Side-chain swaps in a nanobody against a Patescibacteria four helix bundle protein

A site that mixes hydrophobic helix faces, charged side chains and stretches of loop poses a problem of balance: a binder must cover the nonpolar surface without stranding polar groups away from water. Here a nanobody faces such a site on a four helix bundle protein from the Patescibacteria group. Every structure and outcome is computed rather than measured, with each swap judged by how a prediction model rates the interface.

Target sequence: MQSFKELIVWQRAMELVREVYKASAKLPNTEMYGLTNQMRRCAVSIPSNIAEGRKRGTQRDFTQFLRIADGSAAELETQILLACDLYQVKEFERSKELLSEVQKMLGAIIRTFSLQAASYKLPARKKQHA

Starting nanobody: QLQLQESGPGLVKPSETLSLTCTVSGGSVSDRRALWGWIRQPPGKGLEWIGHIFFNGSYLYEPSLENRVTISVDTSKNQFSLKLSSVTAADTAVYYCARVDYDSEDGFRGQGTLVTVSS

Predicted complex (target, then binder):
């Protein structure tokens, strides 16, 4: 069984956590127990839920934990946007890139678990000519 | 344009290994923004997810199949494959190889290939 540590989405989420810690350190000290604390908790929640879902051993449980991770990602996105708006900081650019990548990966994985025949299309085919 | 083509034996004996290959053209199995995998549809049932693999070789498998499934990538042939060991009649299905893009709501699949598990 492959460890959750081998999952690209978990690795990117761990990288995201490190970048959020770096970037949020640039916020005013008055936010240490406010926005900074909230951003760091949300960031840590993302890889934590990916790991827990992988360990649960069913597709349904894994999907549920991936959706929790995705919710934390949306919350973190909001908090990054607030930080940038309130303090005009630019230190979150790498965090935004990693967050976007993680959100896309989570969405793609969740879509594969929500299988319906209509969710998969045959690729378009070029007409043959004489 | 992207094409996915399944190939492999259509008949497999019980307890043996089902082996299928998906040949990709009009795209690359190394695409960092895609997931490549296998789905199947047993007779009279809906689609079932088997697993998928990332460009770097990491993978996710359906937990109930995890002990029997291997998905592999051959970048030199632009192919990926499925091996499902210890098959039974319950593994009879139409098997599709599939691609899911990170940037699109849609997935893509091949035409499918019927694999029958029978003596």
């Amino acid at each position: 069984m492959q460890s959750f540590k081998e999952l690209i989405v978990w690795q990117r989420a761990m990288e995201l956590v490190r970048e959020v810690y770096k970037a949020s350190a640039k916020l005013p000290n008055t936010e240490m127990y406010g926005l900074t604390n909230q951003m760091r908790r949300c960031a840590v929640s993302i890889p934590s839920n990916i790991a827990e879902g992988r360990k649960r051993g069913t597709q349904r449980d894994f999907t549920q934990f991936l959706r929790i991770a995705d919710g934390s990602a949306a919350e973190l996105e909001t908090q990054i946007l607030l930080a940038c708006d309130l303090y005009q900081v630019k230190e979150f650019e790498r965090s935004k890139e990693l967050l976007s990548e993680v959100q896309k990966m989570l969405g793609a994985i969740i879509r594969t678990f929500s299988l319906q025949a209509a969710s998969y299309k045959l690729p378009a085919r070029k007409k043959q000519h004489a | 344009q992207l094409q996915l083509q399944e190939s492999g034996p259509g008949l497999v004996k019980p307890s043996e290994t089902l082996s299928l290959t998906c040949t990709v053209s009009g795209g690359s199995v190394s695409d960092r923004r895609a997931l490549w995998g296998w789905i199947r549809q047993p007779p009279g049932k809906g689609l079932e997810w088997i697993g998928h693999i990332f460009f770097n070789g990491s993978y996710l498998y359906e937990p109930s199949l995890e002990n029997r499934v291997t998905i592999s990538v051959d970048t030199s042939k632009n192919q990926f494959s499925l091996k499902l060991s210890s098959v039974t009649a319950a593994d009879t299905a139409v098997y599709y190889c599939a691609r899911v893009d990170y940037d699109s709501e849609d997935g893509f699949r091949g035409q499918g290939t019927l694999v029958t598990v029978s003596s």

Numbering runs sequentially along each chain, without an antibody scheme, and residues belong to the nanobody unless marked as the target's. Each step alters the current lead, initially the starting design.

The first step, p.Asp101Ser/p.Asp106Pro in CDR3, is predicted to be harmless but brings no gain, so the current lead stays. Position 101 hydrogen-bonds to target Arg111 through its backbone, which serine can do equally well. Proline gives up the salt bridge from Asp106 to target Lys121 and rests against target Ser119 and Lys121, suggesting that this charge pair is dispensable.

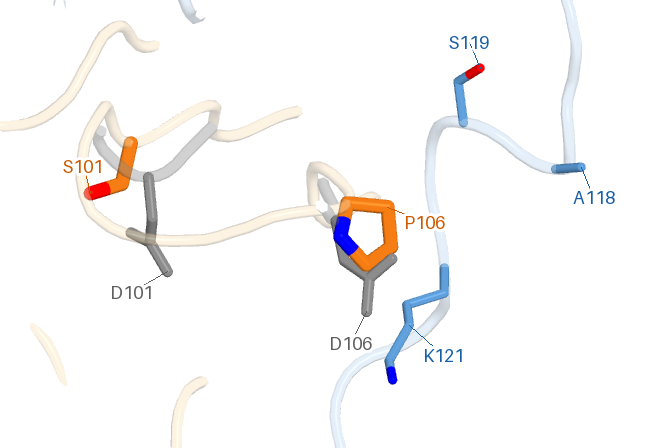
The p.Asp101Ser/p.Asp106Pro swaps near target Ala118, Ser119 and Lys121, with old side chains gray, new ones orange and target residues blue. Dashes in these pictures mark polar contacts in a single prediction; the text follows the consensus of the predictions, so the two can differ.

The CDR3 pair p.Tyr102Asp/p.Asp106Leu is predicted to be harmful and is dropped. In the current lead, Tyr102 covers target Met105 and Ala108, while Asp106 pairs with target Lys121. A small, charged aspartate would plausibly suit that nonpolar helix patch poorly, but the variant cannot be placed reliably and neither swap is tested alone.

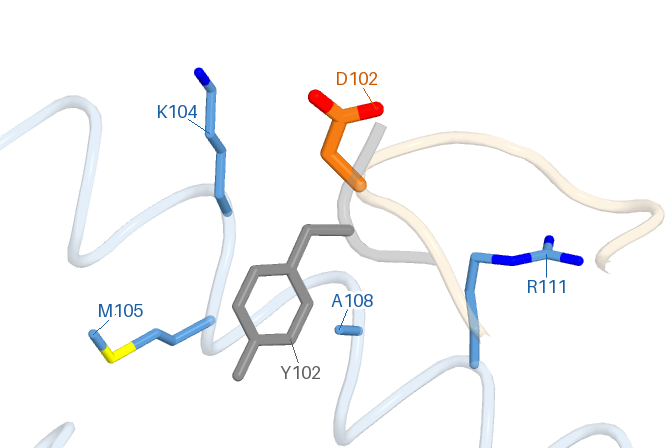
The p.Tyr102Asp swap beside target Lys104, Met105, Ala108 and Arg111.

Harm is also predicted for p.Leu60Thr/p.Asp106Met. Leu60 in CDR2 sits among target Leu7, Phe62 and Ile109, a hydrophobic cluster that the shorter, more polar threonine may fill badly, and methionine removes the charge facing target Lys121. Without a dependable model of the complex, the cause remains uncertain.

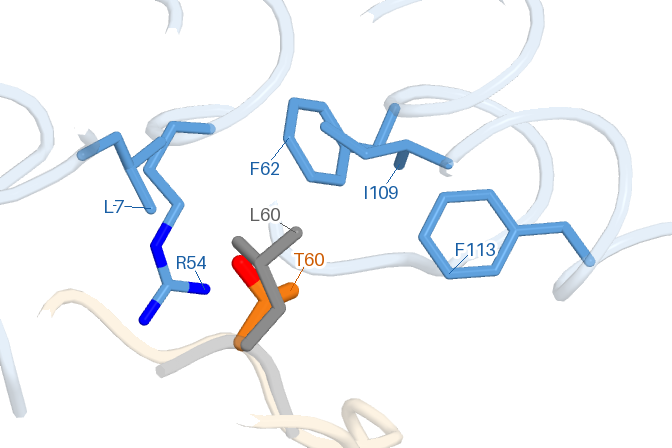
The p.Leu60Thr swap, overlaid on the earlier design's pose, with target Leu7, Arg54, Phe62, Ile109 and Phe113.

Next, p.Leu35Val/p.Glu105Gln is predicted to be harmful and is set aside. Leu35 in CDR1 contacts target Ala108, whereas Glu105 in CDR3 only grazes target Arg111. The swaps shorten one side chain and neutralize the other, but no trustworthy binding arrangement emerges to show which matters.

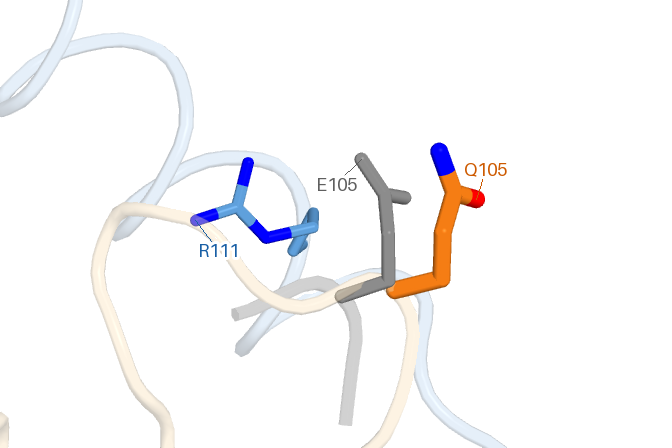
The p.Glu105Gln swap next to target Arg111.

The single swap p.Leu35Tyr is predicted to be harmful on this background. It puts a phenol ring where leucine meets target Ala108. The variant's placement is too uncertain for contacts to explain the result, and the starting design remains the current lead.

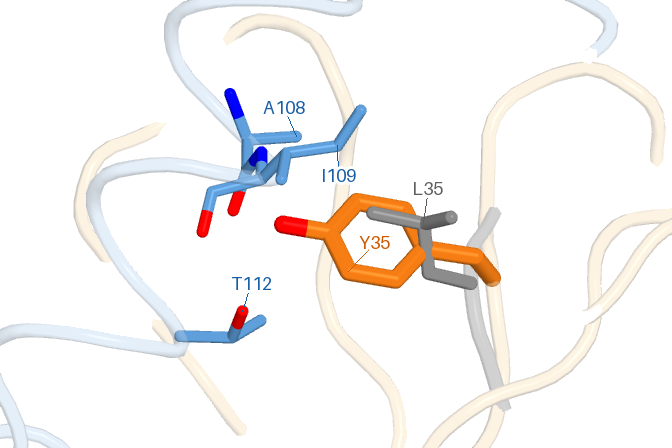
The p.Leu35Tyr swap, superimposed on the earlier design's pose, with target Ala108, Ile109 and Thr112.

At the end of CDR3, p.Phe108Glu is predicted to be harmless, though it is not retained. Phenylalanine lies against target Lys121 and Pro123, while glutamate merely brushes target Tyr120 and Lys121, and the Asp106 salt bridge disappears. Leu60 also shifts from target Ile109 to target Arg54. The contacts do not explain why the losses cost so little here.

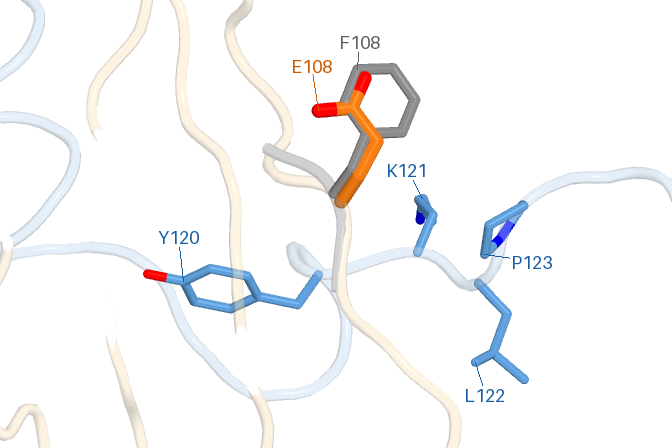
The p.Phe108Glu swap alongside target Tyr120, Lys121, Leu122 and Pro123.

The prediction for p.Arg32Lys/p.Tyr59Ala is neutral, leaving the current lead in place. Arg32 in CDR1 lies near the like-charged target Arg12, and lysine makes no lasting contact. In CDR2, alanine loses the tyrosine's packing against target Gln2 but preserves the backbone hydrogen bond to it, which needs no ring.

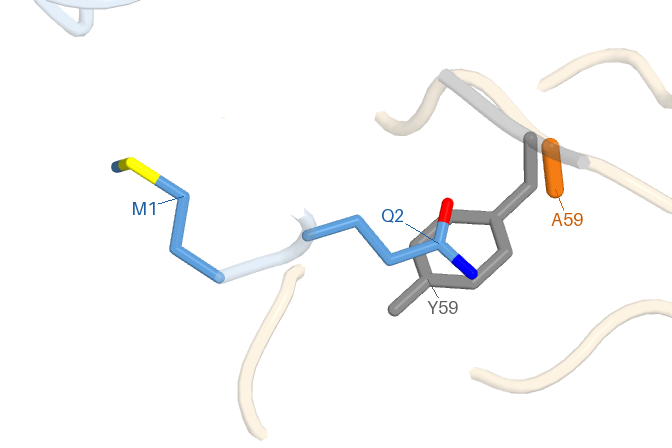
The p.Tyr59Ala swap near target Met1 and Gln2.

Combined, p.Phe55Tyr/p.Asp106Phe is predicted to be harmless without earning a place in the current lead. Either ring at position 55 in CDR2 meets target Ile8. Phe106 still lies along target Lys121, whose long aliphatic stem offers nonpolar contact even without a salt bridge.

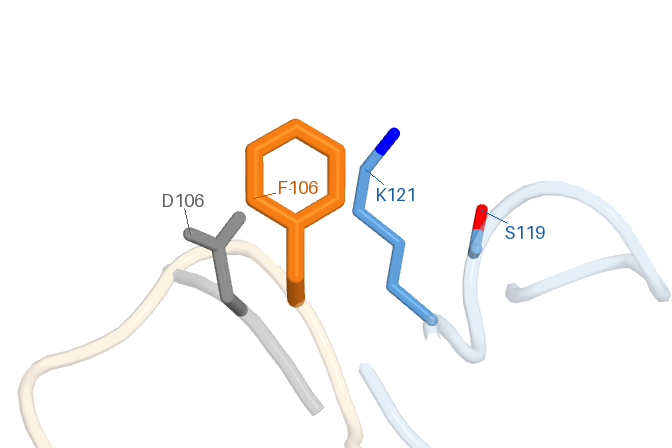
The p.Asp106Phe swap with target Ser119 and Lys121.

Little change is predicted from p.Tyr59His, and the tyrosine stays. Histidine keeps both the packing and the backbone hydrogen bond with target Gln2, although Phe108 loses touch with target Lys121. Together with the alanine variant, this suggests that position 59 works mainly through its backbone.

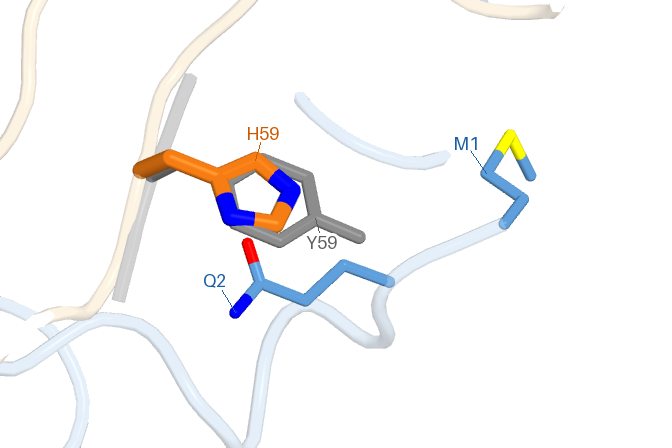
The p.Tyr59His swap beside target Met1 and Gln2.

The swap p.Phe108His is likewise predicted to be harmless and is not carried forward. Histidine gives up the phenylalanine's packing against target Lys121 and Pro123, only skimming target Tyr120 and Lys121. Framework Gln3 picks up target Pro123, which may compensate.

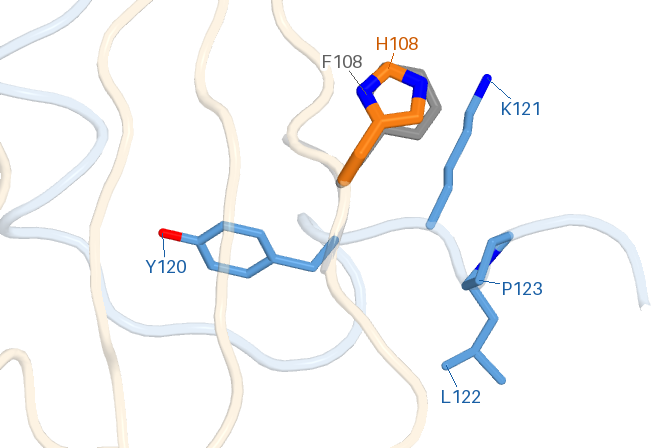
The p.Phe108His swap near target Tyr120, Lys121, Leu122 and Pro123.

In CDR2, p.Phe54Gln is predicted to be helpful, and this variant becomes the current lead. Phenylalanine touches target Ile8 and Ile109, glutamine only the former. Nearby, His52 eases off target Thr112, and Leu60 trades target Ile109 for target Arg54, a shift also seen in neutral variants. A slimmer, flexible side chain may let the surfaces settle together, but the contacts offer no clear explanation.

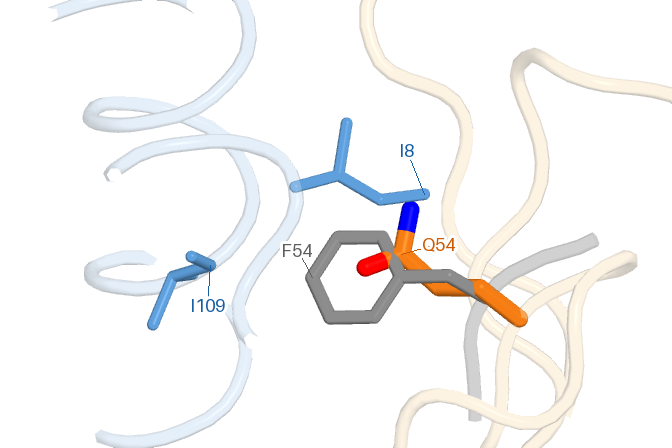
The p.Phe54Gln swap with target Ile8 and Ile109.

Adding p.Phe55Tyr/p.Gly107Asp is predicted to help, and both swaps are kept. Tyr55 maintains the contact with target Ile8. In CDR3, Asp107 retains glycine's backbone hydrogen bond with target Lys121, while its side chain lies against target Arg111 and Tyr120 and forms a salt bridge with the arginine. That charge pairing is a plausible source of the gain, although no variant isolates it.

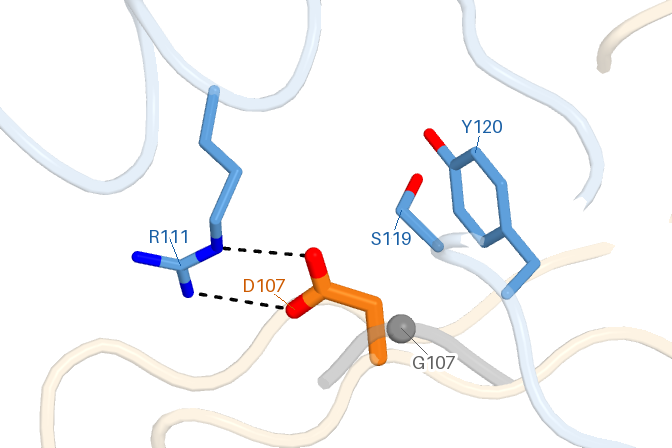
The p.Gly107Asp swap among target Arg111, Ser119 and Tyr120.

Applied to this current lead, p.Leu35Tyr is predicted to be helpful and is carried forward. Leucine now reaches target Ala108 and Ile109, and tyrosine contacts the same pair. Elsewhere, Ile39 gains target Leu115, Tyr59 adds a hydrogen bond to the backbone of target Gln2, and Arg32 is no longer close to target Arg12. Since the same swap is harmful in the starting design, the intervening changes presumably allow a fit that accommodates the ring.

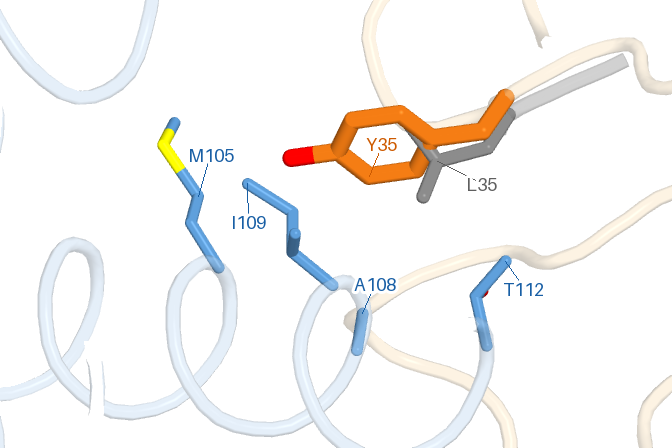
The p.Leu35Tyr swap facing target Met105, Ala108, Ile109 and Thr112.

With p.Tyr55Val, the predicted effect is harmful, so tyrosine remains. Valine fails to hold the contact with target Ile8, probably because it lacks the reach of either aromatic ring. Hydrogen bonds from Gln3 and Tyr59 to the target backbone also disappear, as does the contact between Ile39 and target Tyr120.

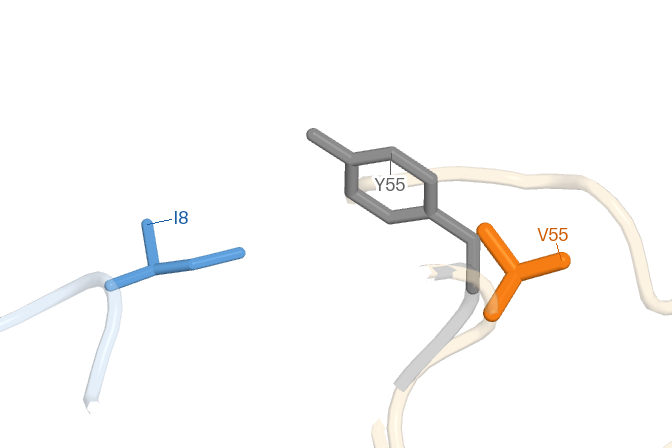
The p.Tyr55Val swap next to target Ile8.

Also in CDR2, p.His52Val is predicted to be severely harmful and is rejected. Histidine makes only glancing contact with target Ile109 and Thr112, and valine actually sits more firmly against that threonine. However, Leu47, Phe108 and Gln111 lose target Ala117, Lys121 and Leu122, respectively. Histidine may therefore help set the nanobody's overall fit, since its direct contacts cannot account for so large a penalty.

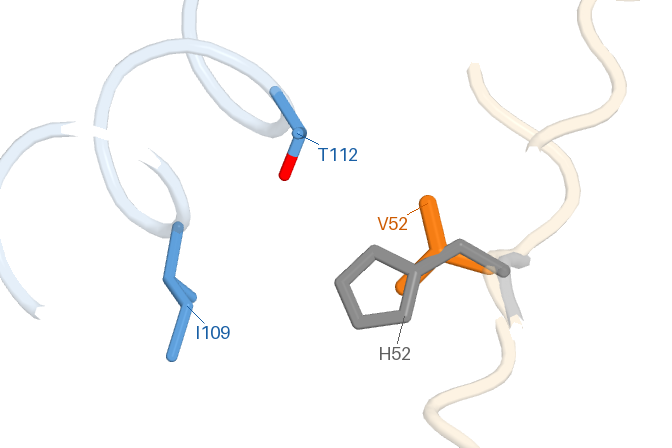
The p.His52Val swap beside target Ile109 and Thr112.

Repeated on the current lead, p.Phe108Glu is predicted to be harmful. The ring's contacts with target Lys121 and Pro123 give way to a faint touch on target Ser119. The framework rearranges too: Leu47 leaves target Ala117 for target Tyr120 and Leu122, and Ile39 loses target Leu115. Because the starting design tolerates glutamate and histidine here, the value of phenylalanine appears to depend on the surrounding interface.

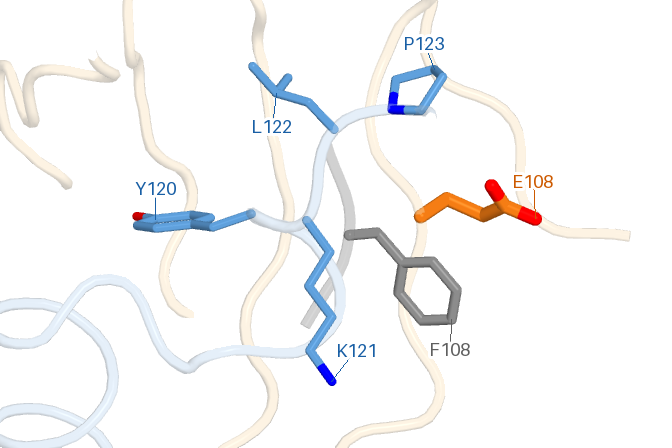
The p.Phe108Glu swap with target Tyr120, Lys121, Leu122 and Pro123.

The best design overall carries p.Leu35Tyr/p.Phe54Gln/p.Phe55Tyr/p.Gly107Asp. It ranks far above the start, and its predicted interface is moderately confident.

Final sequence: QLQLQESGPGLVKPSETLSLTCTVSGGSVSDRRAYWGWIRQPPGKGLEWIGHIQYNGSYLYEPSLENRVTISVDTSKNQFSLKLSSVTAADTAVYYCARVDYDSEDDFRGQGTLVTVSS

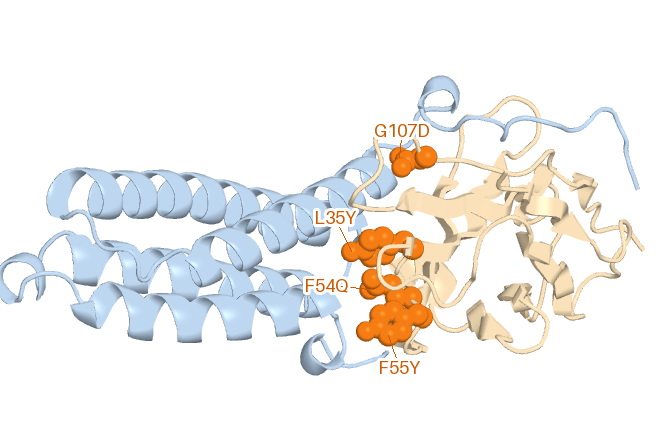
The whole final complex, with the target pale blue, the nanobody pale orange and side chains that differ from the start as orange spheres.

Against this target, the predictions favor nonpolar coverage of the helices, bordered by acidic partners for basic residues. The coverage comes from an aromatic ring at 55 on target Ile8, Leu60 against target Leu7 and Phe62, and Tyr102 over target Met105. Glutamine is preferred to phenylalanine at 54, and tyrosine at 35 suits target Ala108 and Ile109 once Gln54, Tyr55 and Asp107 are present. In CDR3, Asp103 and Asp107 pair with target Lys104 and Arg111, while Phe108 lies along the target's loop at Lys121 and Pro123. Positions 59, 101 and 106 appear more permissive, at least in the starting design. The predictions argue most strongly against replacing His52 with valine, and also against valine at 55, glutamate at 108 in the final design and, more tentatively, small polar residues at 60 and 102.